A nanobody against a cytoplasmic protein from Candidatus Methanoperedenaceae

The starting design was a 126-residue nanobody, modelled with its CDR3 loop lying along an exposed strand of the target, a cytoplasmic protein from Candidatus Methanoperedenaceae (possibly just one domain of it). All structures and binding effects described here were predicted, not measured.

Target sequence: MPVLKDIKQTIPELKPLLENDKVRLLDFKLQPGKKTAQHSHPDTAVYALNDQKLRFILPDDETKVVELKLGQAIWINAETHVVENIGKTEARGVVIELKK

Starting nanobody: QVQLQESGGGLVQAGGSLRLSCAASGSIRSINVAGWYRQAPGKEREFVAGIASEGFTNYADSVKGRFTISRDNAKNTVYLQMNSLKPEDTAVYYCAVDLSRGIYILNPPGGQYDYWGQGTQVTVSS

Predicted complex (target, then binder):
Amino acid sequence: MPVLKDIKQTIPELKPLLENDKVRLLDFKLQPGKKTAQHSHPDTAVYALNDQKLRFILPDDETKVVELKLGQAIWINAETHVVENIGKTEARGVVIELKK
Amino acid sequence: QVQLQESGGGLVQAGGSLRLSCAASGSIRSINVAGWYRQAPGKEREFVAGIASEGFTNYADSVKGRFTISRDNAKNTVYLQMNSLKPEDTAVYYCAVDLSRGIYILNPPGGQYDYWGQGTQVTVSS
Repeated sequence: MPVLKDIKQTIPELKPLLENDKVRLLDFKLQPGKKTAQHSHPDTAVYALNDQKLRFILPDDETKVVELKLGQAIWINAETHVVENIGKTEARGVVIELKK
Repeated sequence: QVQLQESGGGLVQAGGSLRLSCAASGSIRSINVAGWYRQAPGKEREFVAGIASEGFTNYADSVKGRFTISRDNAKNTVYLQMNSLKPEDTAVYYCAVDLSRGIYILNPPGGQYDYWGQGTQVTVSS
């Protein structure tokens, strides 16, 4: 595969920090009251950099509200979703996508 | 629509062991995350242990190495094996389950689980 095709477009809220053949590390920022576009992840770990409250919206409209404190982590199975910041401050985190 | 039934609590001497069970019944798809919390008199409820559908576990520092969480998916039952018990482990122990799929936190703040049990008392005498 050409390396240029591995420069994957991400949504604005996810900024690539590091990528190799095993992982992609991303900086997550989402302003209060905002939603991302619908996007897909492989299996993913997320580390919260502050207190935040997020709503994950799945394609079948099932939702899950997740409240995170600074230093908590979540696991996300490979899925497609929208993320909404339903908290009052910018949500910050580090996202680690696993490659296989 | 889902009920949680804890069992296995009781009185035990320091250094002893107990095994708590939490059986889920009702309209259950699959348990995404299950956890154990405890509350001692005059204290806030605190996280003890959590287990995800993928088998990942997490423990409060105060119980790590002494307690083991496990699950039996065929029985929709979650267990907490408590070894080397100390008087400070005395509390009402609650199980909780999250039936959402795909996204989980093993030690969420209270109130994020879909269902909670009514609790079982564990008393550790010195």

Numbering runs sequentially along each chain, without an antibody scheme. In CDR3, G102 and Y104 formed main-chain hydrogen bonds with target N77 and W75, while I103 and I105 covered a hydrophobic patch comprising target F56, V66, L68, I74 and I76. On one flank, binder D98 and R101 made salt bridges to target K64 and D60. On the other, binder N107, P109 and Q112 met target Q72, K69 and E67. The nanobody's own F56, in CDR2, rested on target W75.

Each mutant was built on and compared with the template, meaning the best design up to that point. Swaps always refer to the nanobody.

1. Y104I raised predicted affinity and entered the template. Like tyrosine, isoleucine lay against target W75 and kept the main-chain hydrogen bond to it. Nearby, binder P109 gained contact with target Q72, and I105 lost contact with target L68. Beta-branched residues favor an extended backbone, which may suit this strand pairing, although the contacts alone did not explain the gain.

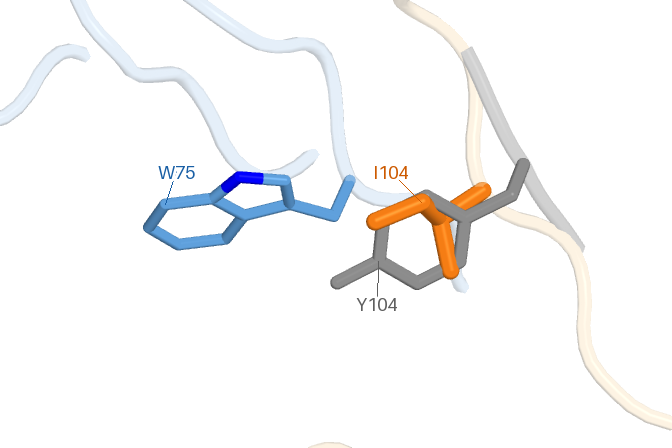
Y104I beside target W75, with the old side chain gray, the new one orange and target residues blue. These views use one predicted model apiece and draw its polar contacts as dashes; only those that persist from model to model count as bonds in the text.

2. G102L/I103M was a poorer predicted binder and was dropped. Leucine reached target L58 and K64, but the glycine's main-chain bond to target N77 disappeared. Methionine kept target F56 and V66 while trading K64 for I76. Binder R101 also lost its salt bridges to target D60 and E62, a plausible cost that could not be assigned to either swap alone.

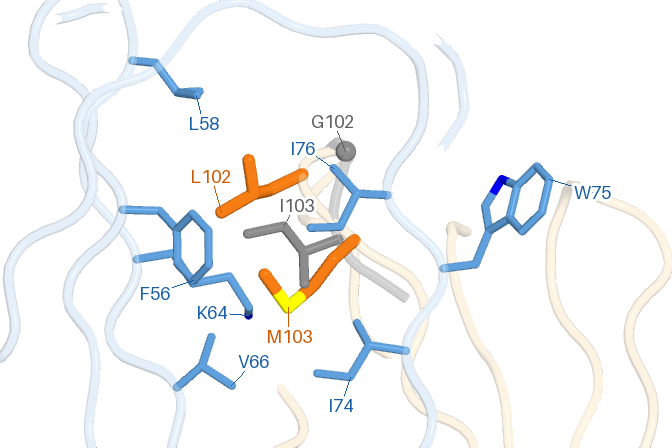
G102L/I103M among target F56, L58, K64, V66 and I76.

3. With I105L/P109H, predicted affinity fell sharply, and the template stayed as it was. I105 had touched target V66 and I74, and P109 had nestled against target E67, K69 and Q72. The mutant could not be placed reliably on the target, leaving no new contacts to interpret and no way to divide the blame.

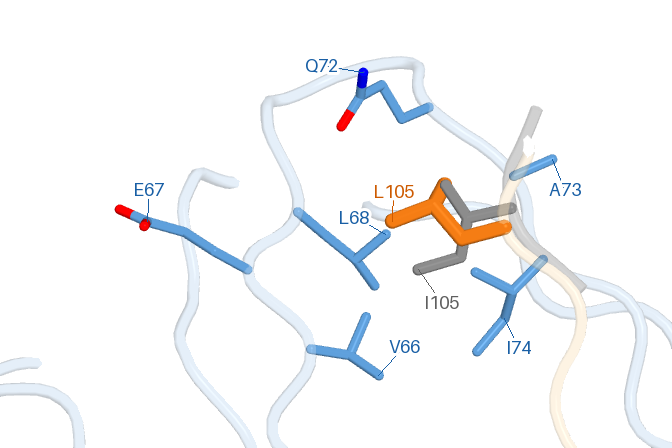
I105L near target V66, L68 and I74.

4. P109T alone had a strongly negative predicted effect and was discarded. No dependable binding mode emerged. Proline restricts the backbone as well as offering a compact ring to target E67, K69 and Q72, so threonine may have loosened this end of the loop.

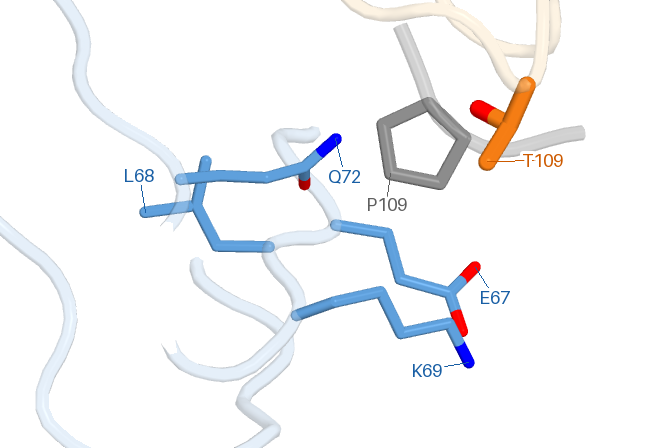
P109T beside target E67, K69 and Q72.

5. I105P was predicted to weaken binding greatly and was not kept. The complex became too uncertain to read. Proline lacks a backbone NH and isoleucine's reach, so it probably both distorted the paired segment and covered target V66 and I74 less well.

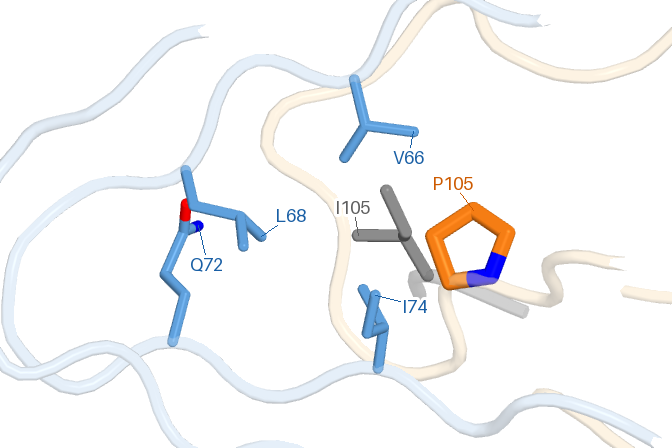
I105P with target V66, L68, Q72 and I74.

6. Predicted affinity was far lower for I103M/I104Y, which was also set aside. In the template, I103 had touched target F56, K64 and V66, and I104 had paired with target W75; the mutant found no convincing position. Because restoring tyrosine left M103 as the only difference from the starting design, the flexible methionine seemed a poor fit, at least next to Y104.

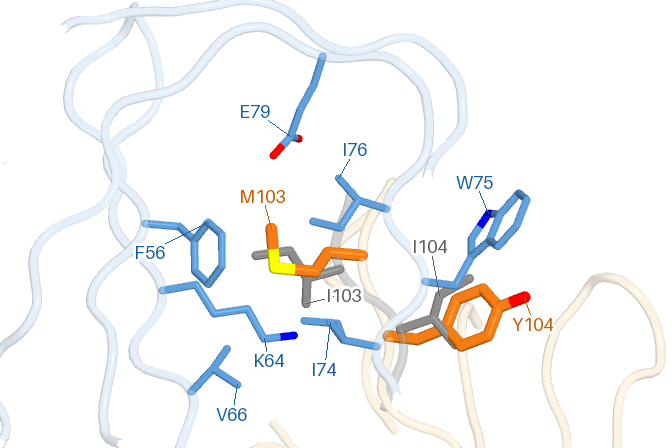
I103M/I104Y near target F56, K64, V66, I74 and W75.

7. D98Y made a much poorer predicted binder, so aspartate stayed. The swap replaced the salt-bridge partner of target K64 with a large neutral ring, and the model no longer settled on a trustworthy complex. Either the lost charge or the added bulk could have been responsible.

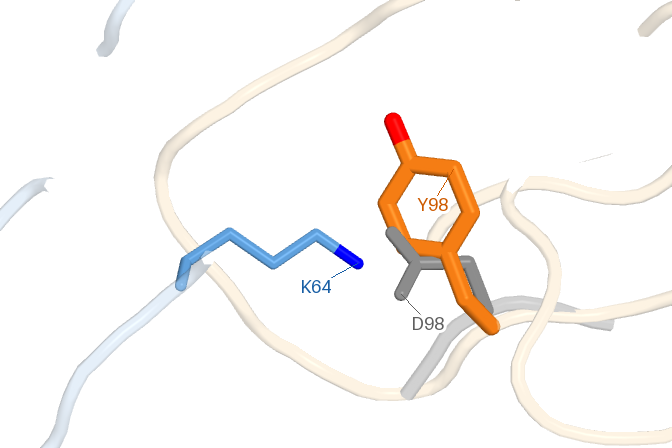
D98Y next to target K64.

8. D98S likewise lowered predicted affinity steeply and was rejected, again without a reliable structure. Serine is small and polar, so bulk could not account for both results at this position. The simplest inference was that target K64 needed a negatively charged partner.

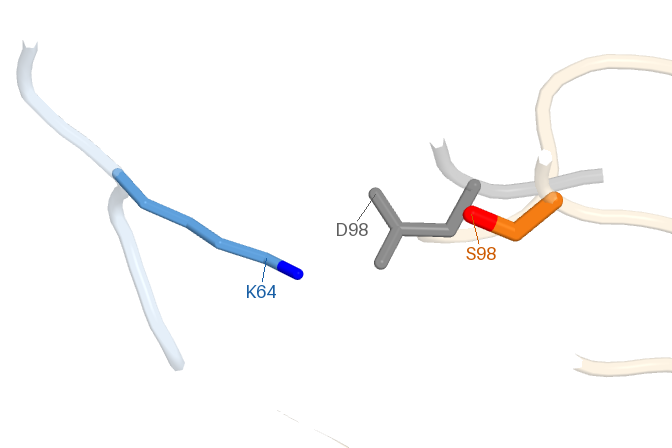
D98S next to target K64.

9. For G102P the predicted effect was strongly negative, and the template was unchanged. Glycine had made a main-chain hydrogen bond with target N77, whereas the proline mutant's placement was unresolved. Its ring may have imposed a backbone shape incompatible with the approach to the target strand.

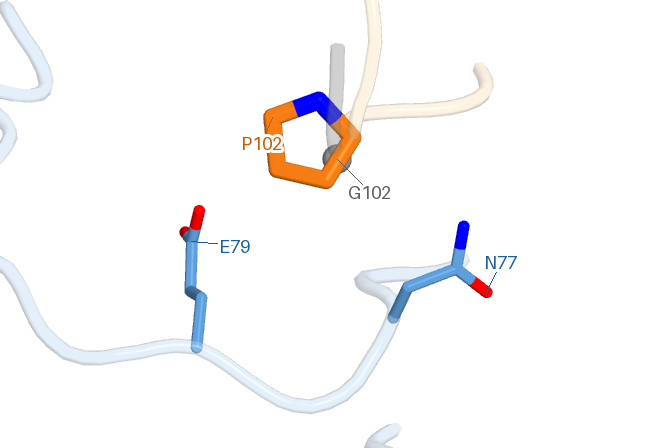
G102P near target N77 and E79.

10. F56M/I103V was predicted to strengthen binding, and both swaps joined the template. Methionine took over the phenylalanine's contact with target W75. Valine retained target F56 and V66, added I74 and I76, and met K64 through a backbone hydrogen bond in place of the earlier packing. Binder G102 gave up its bond to target N77. The shorter branched side chain may have seated the loop better on the hydrophobic patch, but neither swap was tested alone.

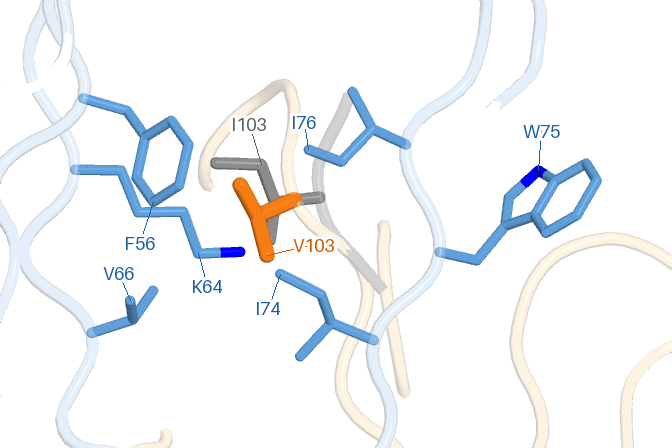
I103V among target F56, K64, V66, I74 and I76.

11. Predicted affinity rose again with G102T, which was carried forward. Glycine had only grazed target E79. Threonine hydrogen-bonded to it, leaned on target L58 and K64, and made a backbone hydrogen bond to K64. Binder R101 gained packing against target E62, while N107 lost its backbone bond to target Q72. A small side chain with both a methyl and a hydroxyl seemed well matched to this partly polar spot; the earlier leucine, in a double mutant, had offered the packing without the hydrogen bonds.

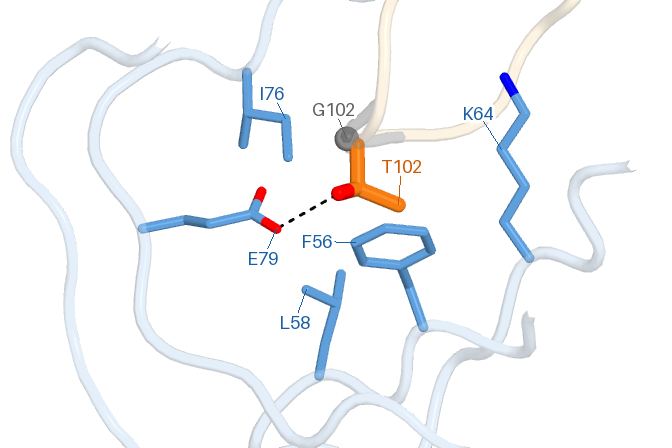
G102T with target L58, K64 and E79.

12. P109Q was a far poorer predicted binder and was not adopted. Glutamine hydrogen-bonded to target Q72 but gave up the ring's fit against E67, K69 and Q72. New contacts from binder R101, V103 and N107, to target E62, K64 and Q72 respectively, evidently did not compensate.

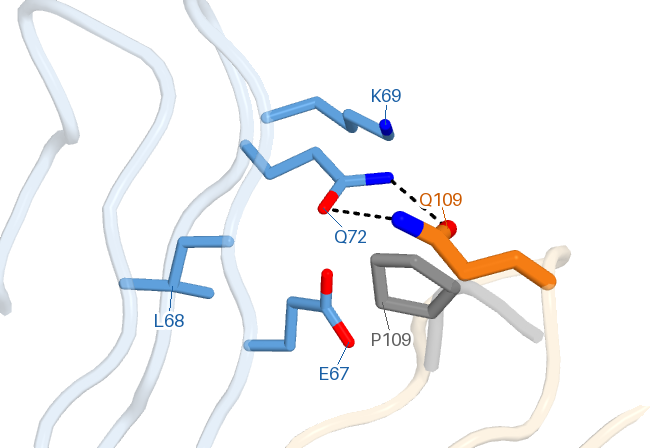
P109Q beside target E67, K69 and Q72.

13. P109V also brought a large fall in predicted affinity, and proline remained. Valine touched only target K69, although binder R101 gained a backbone hydrogen bond to target E62. Since polar and nonpolar replacements had both fared badly, proline's shape and rigidity were probably what mattered.

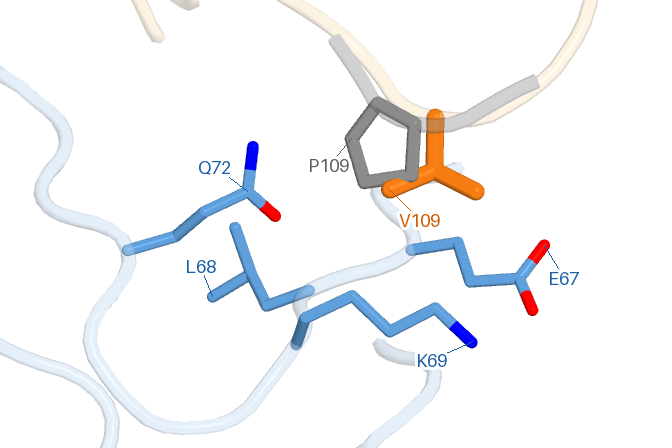
P109V beside target E67, K69 and Q72.

14. R101K, though conservative, was predicted to weaken binding severely and was dropped. Lysine preserved the salt bridges to target D60 and E62 and the packing against L58 and E62. The losses lay next door: binder S100 and V103 no longer hydrogen-bonded to target K64, and V103 left target I76, while N107 regained its bond to target Q72. Arginine's broad guanidinium group may have held the loop in a position that charge alone could not maintain.

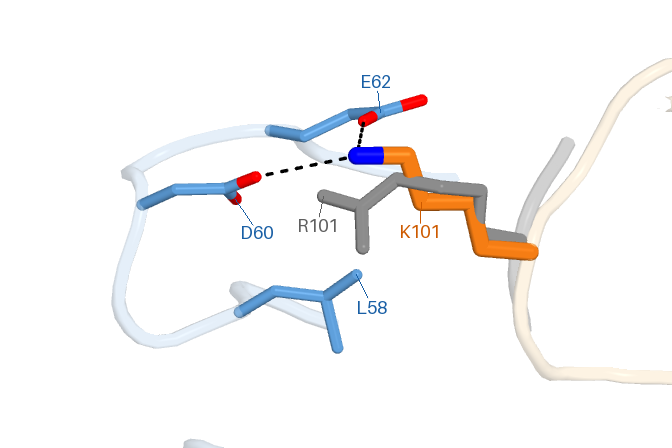
R101K with target L58, D60 and E62.

15. The predicted effect of I105W/N107R was strongly negative, and neither swap was retained. I105 had rested on target I74, and N107 had just brushed target Q72. With larger residues at both positions, no credible docking was obtained. Crowding was a possible cause, but the swaps were not separated.

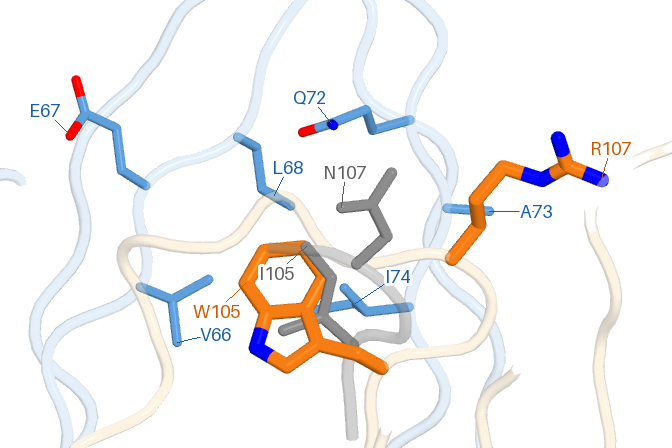
I105W/N107R near target V66, Q72 and I74.

16. I104L gave much lower predicted affinity, so isoleucine stayed. Leucine kept both the main-chain bond and the side-chain contact with target W75, so the contacts did not explain the drop. A preference for beta-branching would fit isoleucine outperforming both leucine and tyrosine.

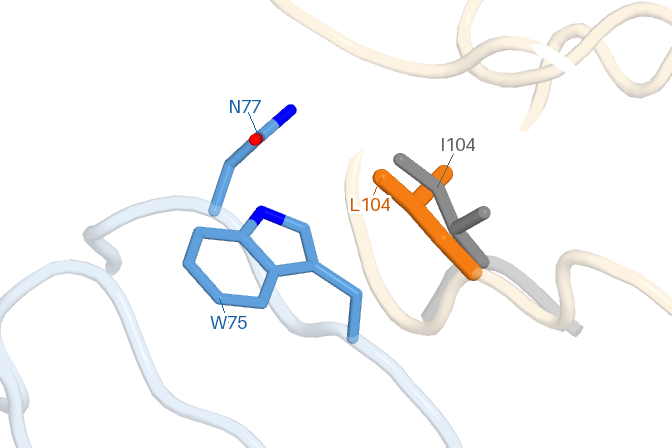
I104L beside target W75 and N77.

The best design overall was the mutant from trial 11, carrying F56M/G102T/I103V/Y104I. It was a far better predicted binder than the starting nanobody, with a confidently modelled interface that also included a salt bridge from R29 in CDR1 to target E62.

Final nanobody: QVQLQESGGGLVQAGGSLRLSCAASGSIRSINVAGWYRQAPGKEREFVAGIASEGMTNYADSVKGRFTISRDNAKNTVYLQMNSLKPEDTAVYYCAVDLSRTVIILNPPGGQYDYWGQGTQVTVSS

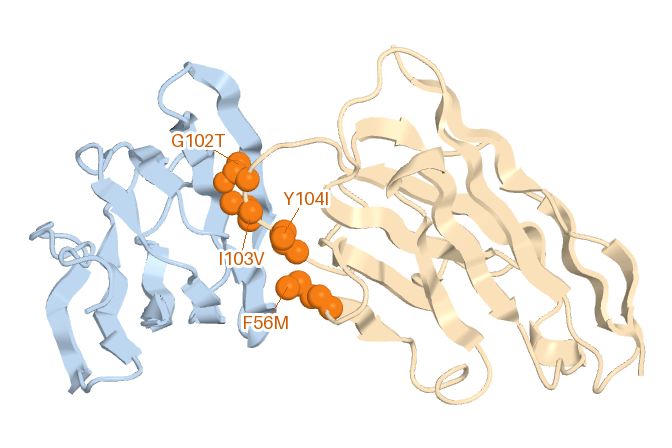
The whole final complex, with the target pale blue, the nanobody pale orange and side chains that differ from the start shown as orange spheres.

For this target, the predictions favor an extended CDR3 with compact, beta-branched side chains at its center. That means threonine at 102 to reach target L58, K64 and E79, valine at 103 over target F56, V66, I74 and I76, isoleucine at 104 paired with target W75, and isoleucine at 105 on target I74. Methionine at binder position 56 can also cover W75, though it and V103 were only assessed together. On the flanks, the models favor aspartate at 98 for target K64, arginine at 101 for target D60 and E62, and proline at 109 against target E67, K69 and Q72. They argue against neutralizing 98, putting proline at 102 or 105, replacing proline 109 and, more tentatively, adding long or bulky side chains at 103, 105 or 107. Even close substitutes, lysine at 101 and leucine at 104, were predicted to be costly.